Scientist: How does a binder grip helices whose hydrophobic side chains lie among charged ones, many of them acidic? That is the problem at this site on a bacterial homolog of PhoU, the phosphate-specific transport system accessory protein.

The target is: MKKASEIGHTVKAFDEDLGGLRALICEMGGLTEIALTSTLEALIHSNKELAAQIVEKDKEIDALEIEAERVAMRIISLRAPLADDLRDVIAAMKISGILERMADYAKNIAKRVPILQNMVSIHPVPVLPVMGEMVSEMVRNVLDAYAARDPKKALHVAEYDMEVDGLYNNLFRILLTYMMEDSGRISTCIHLMFIAKNLERIGDHATNIAEMVYFAATGKQMPERTRGKDLLASEGS

The starting nanobody is: EVQLVESGGGVVQPGGSLRLSCVASRITVSSSSMAWYRQTPGNQRDWLATIYRLGITLYADSVKGRFTVSRDNAKNTVYLQMNSLRPEDTALYYCRDGFGEYWGQGTLVTVSS

Here is the predicted structure of the unmutated complex.
């Protein structure tokens, strides 16, 4: 049998590898939160210089995703983790991909800022900043849930996404009304719909992270809520 | 409502330094993004710098390397350290929260010999 010092060294090396992976995910999460927050700032205040910097900084998140996936694969290959530890590594690997996609959606919104500045102004759409604030809160809370391994906080994030979906449907109807009133607004409204859809997708991805946090903490899939039946009532109503 | 009070402006020679302060109330600077802007007469307000919740900072190209944004969470205050000041930095300087619609009175910085 191996000596106690050799067994302790092996366990300590594994814990350091898991800690390193979690640190990468938390770093990716912080950069993703900043990408979303700075994108919304650039959009609300028509700041194309800030928008351009957000597009450039997306490369840092991409690089961290590659590193996180490499580290996760190394842990699986060298340590053969079991049970709770395997769930943590799988969750981290999946979350890294989800964070990169969320950052890409934020980048796509930032790319609309200079385009909107060159278009005919329309009345403010106050639902859009509210939706942005709600999605930002979801992202912050899901990353806090990940860091704390808190399945209850993860559940609350997933339930909050229903309110974002409601705001998206409301905004969609408002923008359709604007386009029907004046065909000169169509191009601007299409860009605003694109922005709203990207925000809705970021909210959906925060819910996916919440599901991964829940699975990692409990070993079980997150329960579905009764609002799942509302998908049959149609979001197109 | 969020209240932001800027201070620390004054007259300084080219190449000099100033530190501006922005004391916030009814918002916690450590949990918000906070930005600095400046305005010359007849022009739009120009973005200078933003400090985000996790401490990362972004700067406009015109001030990068010369200006530094920071905060003191205990005092609920955001700072703008301005070094190597130039006459074109003469402006009224404002702070703002990331999503806020409110601007304070600003603090005047004059760079002249």
């Amino acid at each position: 049998m191996k000596k106690a010092s050799e067994i302790g060294h092996t366990v300590k090396a594994f814990d350091e590898d898991l800690g390193g992976l979690r640190a990468l995910i938390c770093e990716m999460g912080g950069l993703t939160e900043i990408a979303l927050t700075s994108t919304l700032e650039a959009l609300i205040h028509s700041n194309k210089e800030l928008a351009a910097q957000i597009v450039e900084k997306d490369k840092e998140i991409d690089a961290l995703e590659i590193e996180a996936e490499r580290v996760a694969m190394r842990i699986i290959s060298l340590r053969a983790p079991l049970a709770d530890d395997l769930r943590d590594v799988i969750a981290a690997m999946k979350i890294s991909g989800i964070l990169e996609r969320m950052a890409d959606y934020a980048k796509n919104i930032a790319k609309r800022v200079p385009i909107l500045q060159n278009m005919v102004s329309i009345h403010p759409v106050p639902v859009l900043p509210v939706m942005g604030e709600m999605v930002s809160e979801m992202v912050r809370n899901v990353l806090d849930a990940y860091a704390a391994r808190d399945p209850k906080k993860a559940l609350h994030v997933a339930e909050y996404d229903m309110e974002v979906d409601g705001l998206y449907n409301n905004l969609f109807r408002i923008l359709l009304t604007y386009m029907m009133e004046d065909s000169g607004r169509i191009s601007t409204c299409i860009h605003l719909m694109f922005i709203a859809k990207n925000l809705e997708r970021i909210g959906d991805h925060a819910t996916n992270i919440a599901e991964m946090v829940y699975f990692a903490a409990t070993g079980k899939q997150m329960p579905e809520r009764t609002r799942g039946k509302d998908l049959l009532a149609s979001e197109g109503s | 409502e969020v209240q932001l009070v800027e201070s620390g402006g004054g007259v300084v020679q080219p190449g000099g330094s100033l530190r501006l302060s922005c004391v916030a109330s009814r918002i916690t600077v450590s949990s918000s993004s906070m930005a600095w802007y400046r305005q010359t007469p007849g022009n739009q307000r120009d973005w200078l710098a933003t400090i985000y919740r996790l401490g990362i900072t972004l700067y406009a190209d015109s001030v990068k390397g010369r200006f530094t944004v920071s905060r003191d969470n205990a005092k609920n205050t955001v700072y703008l350290q301005m070094n190597s000041l130039r006459p074109e930095d003469t402006a009224l300087y404002y702070c703002r929260d990331g999503f806020g619609e409110y601007w304070g009175q600003g603090t005047l910085v004059t760079v002249s010999s």

Colleague: It has to cover the greasy patches while leaving polar groups a partner or access to water. All the structures and outcomes here are computed predictions, which only experiments could confirm. Numbering runs sequentially along each chain, not by an antibody scheme.

Scientist: The first trial changes Y to F at position 59, in the binder's CDR2. What happens?

Colleague: Y59 hydrogen-bonds through its backbone to target Q53. With phenylalanine, the nanobody ranks far better and becomes the working design. The backbone bond stays, binder T50 gains packing against target E41, and framework residue W47 loses contact with target Q53. Removing the hydroxyl may let the interface settle differently, but these contacts don't explain so large a gain.

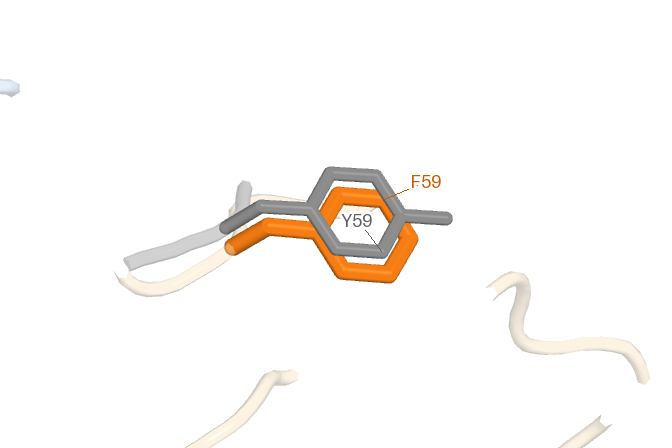
Y to F at position 59, with the old side chain gray and the new orange; target residues, blue in close-ups, are too distant to appear here. Each close-up shows one of several predicted models, with close polar atoms joined by dashes; the text goes by what most predictions agree on, which may be fewer bonds.

Scientist: What about F to L at position 99, in CDR3?

Colleague: F99 lies against target T37, L40, E41, I44 and E133. Leucine ranks better and is carried forward. It touches only L40 and E41, while binder G100 gains a backbone hydrogen bond to target H45. A smaller hydrophobic side chain may let the loop sit closer.

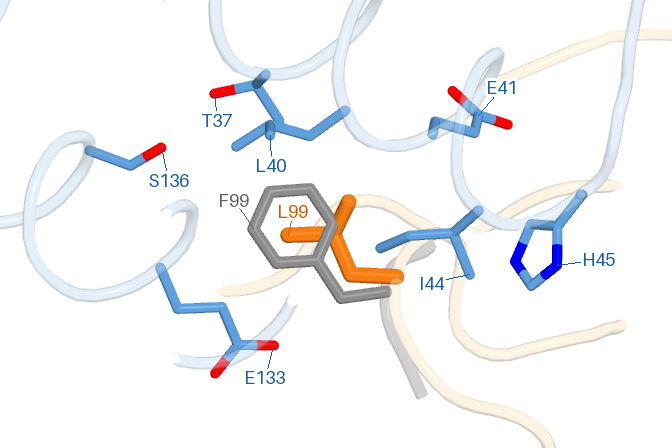
F to L at position 99, with target residues including L40, E41, I44 and H45.

Scientist: And E to Y at position 101, also in CDR3?

Colleague: E101 has no lasting contact with the target. This variant ranks far worse, so glutamate stays. The tyrosine version cannot be placed reliably on the target, and the contacts offer no explanation.

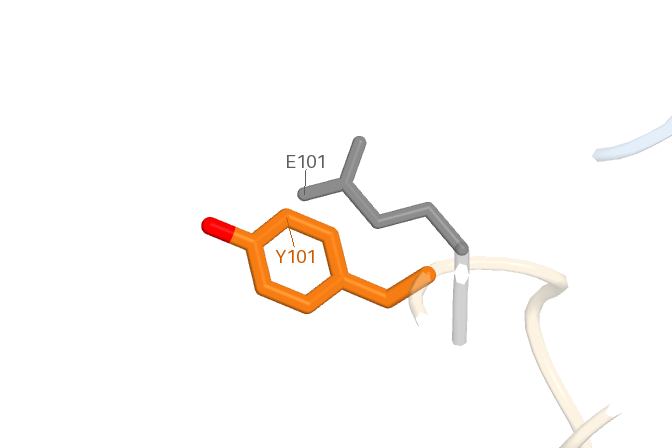
E to Y at position 101, overlaid on the earlier design's pose, with no target residue near enough to draw.

Scientist: Back in CDR2, how does L to V at position 54 fare?

Colleague: L54 rests on target G30. The change ranks better, and valine joins the working design. It keeps G30 and adds target I34, so its shorter, branched shape probably fits this stretch of helix more snugly.

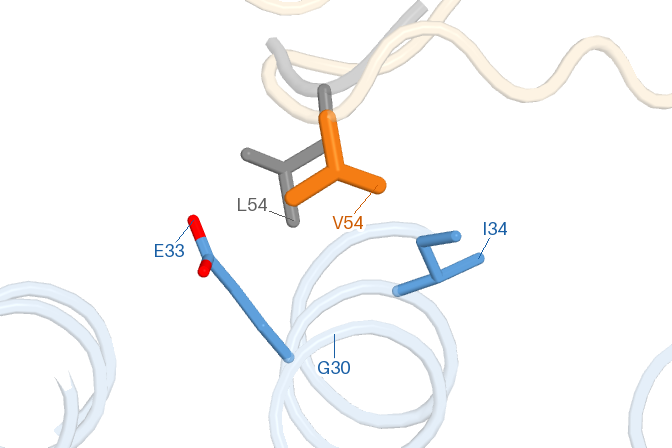
L to V at position 54, beside target G30, E33 and I34.

Scientist: What comes of L to N at position 99?

Colleague: L99 sits against target L40 and E41. Asparagine ranks far worse and is dropped. No dependable binding arrangement emerges. The two side chains are similar in size, which suggests that a polar amide is a poor substitute for hydrocarbon beside L40.

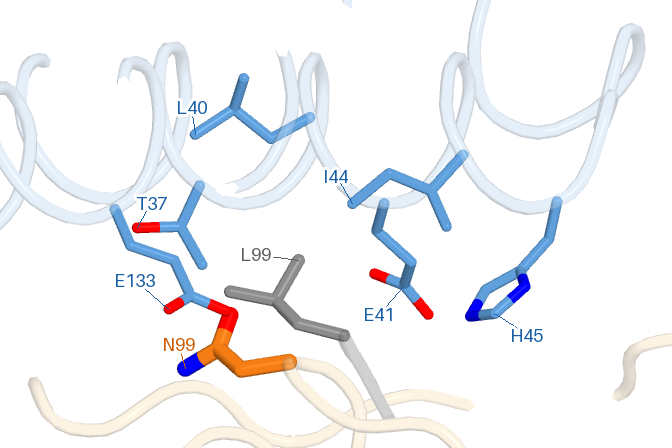
L to N at position 99, overlaid on the earlier design's pose near target L40, E41 and I44.

Scientist: How about L to H at position 58, in CDR2?

Colleague: In the working design, L58 touches target L50 and K57. With histidine the design ranks far worse, so leucine remains. The complex is too uncertain to read contacts from, but a polar ring may be ill suited to L50 and the hydrocarbon stem of K57.

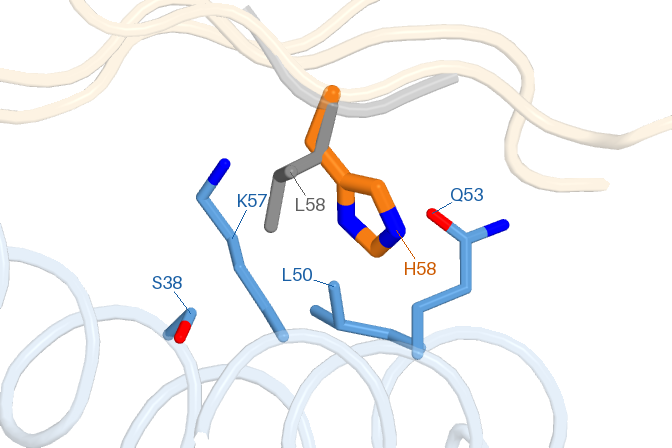
L to H at position 58, overlaid on the earlier design's pose near target S38, L50, Q53 and K57.

Scientist: What does E to Y at position 101 do now that the binder carries V54?

Colleague: E101 still makes no stable contact with the target. Again the change ranks far worse and is left out, with no trustworthy placement. An indirect effect on the shape of CDR3 is possible, though that is a guess.

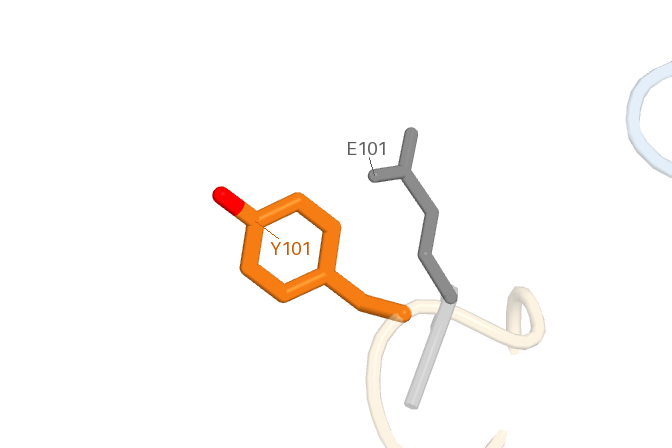
E to Y at position 101, laid onto the earlier design's pose, with no target residue within drawing range.

Scientist: And L to G at position 99?

Colleague: That removes the side chain that meets target L40 and E41. It ranks far worse, and the working design keeps leucine. How the variant would sit is unclear. Glycine probably leaves the patch uncovered and may loosen the loop too.

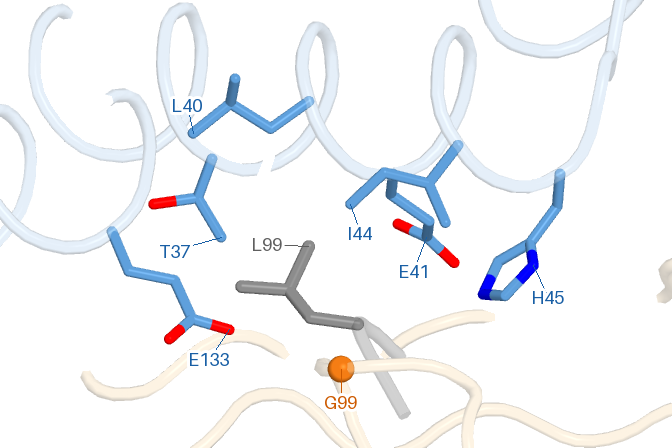
L to G at position 99, overlaid on the earlier design's pose near target L40, E41 and I44.

Scientist: Next door in CDR3, what about G to Q at position 98?

Colleague: The backbone of G98 hydrogen-bonds to target H45. Glutamine ranks far worse, so glycine is retained. No convincing complex is predicted. There may be little room for a side chain, or the loop may need a bend that glycine makes easily.

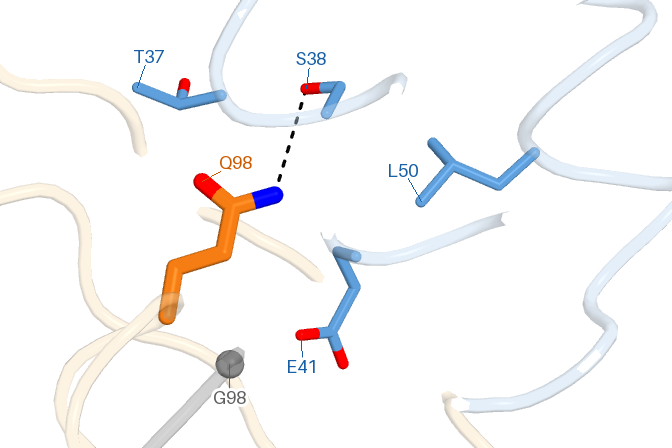
G to Q at position 98, with target T37, S38, E41 and L50.

Scientist: How does L to V at position 58 compare?

Colleague: L58 spans target L50 and K57. Valine ranks worse and is not kept, though it costs less than histidine did. It holds L50 but loses K57. Together, the two trials suggest that this position needs both hydrophobic character and reach.

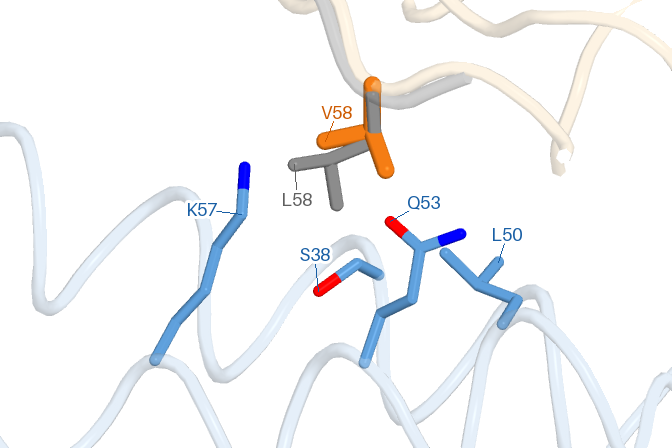
L to V at position 58, with target S38, L50, Q53 and K57.

Scientist: What happens with Y to K at position 52, in CDR2?

Colleague: Y52 lies across target I34, T37 and S38 and hydrogen-bonds to E41. The lysine variant ranks far worse and is set aside. Its position on the target is unresolved. Lysine could in principle pair with E41, but a flexible chain probably cannot replace the ring's broad packing.

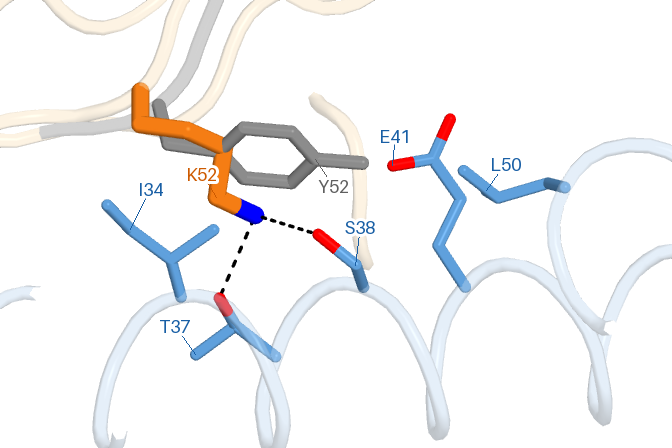
Y to K at position 52, with target I34, T37, S38, E41 and L50.

Scientist: And L to Q at position 99?

Colleague: Leucine's partners are still target L40 and E41. Glutamine ranks far worse, leaving the working design unchanged. It touches E41 and I44 but loses L40, while binder D61 and K64 gain hydrogen bonds to target Q53. Those evidently don't compensate. Phenylalanine and leucine both reach L40, so hydrophobic cover there is the likeliest requirement.

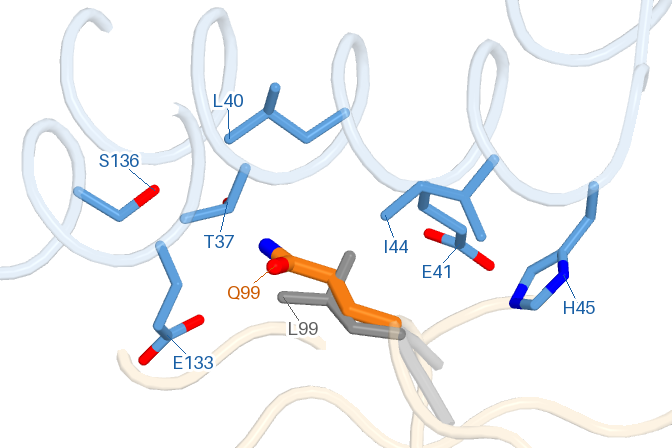
L to Q at position 99, with target residues including L40, E41 and I44.

Scientist: What about R to V at position 53, in CDR2?

Colleague: R53 forms a salt bridge with target E33 and leans against target R140, despite their like charges. Valine ranks far worse, so arginine stays. The prediction settles on no reliable arrangement. Losing the salt bridge and packing probably outweighs any relief from repulsion.

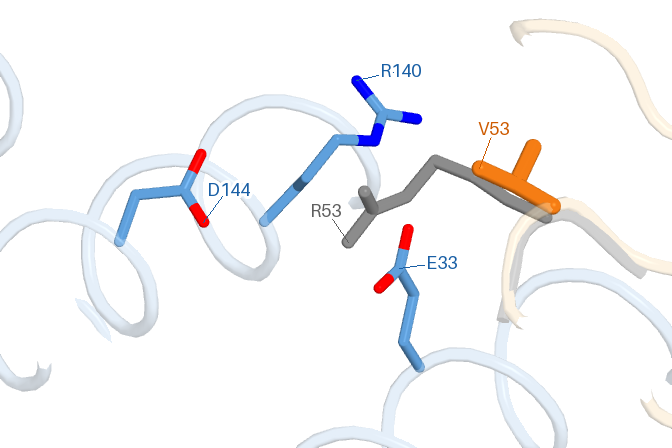
R to V at position 53, with target E33, R140 and D144.

Scientist: How does T to D at position 50, in CDR2, turn out?

Colleague: T50 both hydrogen-bonds to target E41 and presses against it. With aspartate the design ranks far worse, and threonine is kept. There is no credible complex to inspect, but replacing a hydrogen-bond donor with a negative charge would be expected to repel E41.

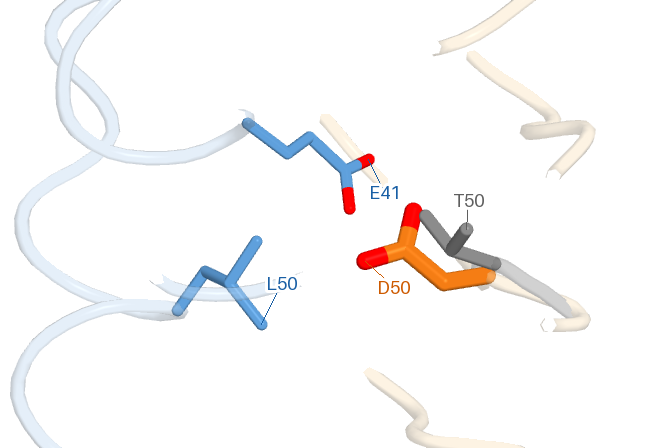
T to D at position 50, overlaid on the earlier design's pose near target E41 and L50.

Scientist: Which design is best overall?

Colleague: The one combining Y to F at position 59, F to L at position 99 and L to V at position 54. It ranks far better than the start, and its interface is predicted with confidence.

Its sequence is: EVQLVESGGGVVQPGGSLRLSCVASRITVSSSSMAWYRQTPGNQRDWLATIYRVGITLFADSVKGRFTVSRDNAKNTVYLQMNSLRPEDTALYYCRDGLGEYWGQGTLVTVSS

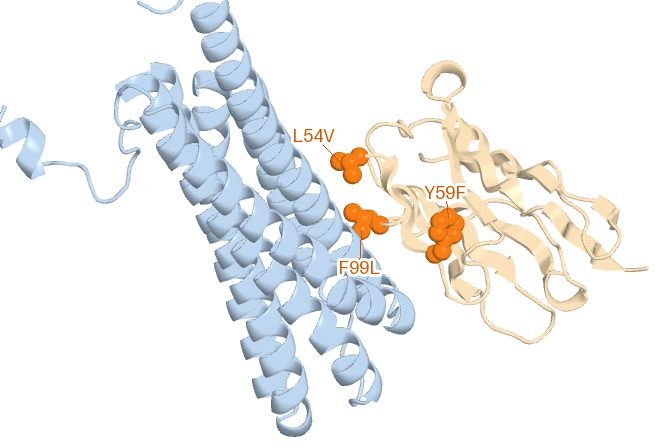
The whole final complex, with the target pale blue, the binder pale orange and the side chains changed from the start as orange spheres.

Scientist: So what does this target want from a binder?

Colleague: The predictions favor hydrophobic side chains sized to each patch: valine at binder position 54 against target G30 and I34, leucine at 58 across L50 and K57, and leucine at 99 on L40. They also prefer phenylalanine to tyrosine at 59, for unclear reasons.

They favor partners for the target's acids as well: binder T50 and the aromatic Y52 for E41, and R53 for E33. Target H45 is held by the backbones of binder G98 and G100 and by R96. That arginine, like binder W47, I56 and D61, makes contacts whose importance no trial tests.

The changes they disfavor are a polar amide or glycine at 99, histidine or a shorter side chain at 58, glutamine's bulk at 98, an acid at 50, and losing the ring at 52 or the arginine at 53. Tyrosine at 101 is disfavored too, so a position without steady target contact is not necessarily free to change.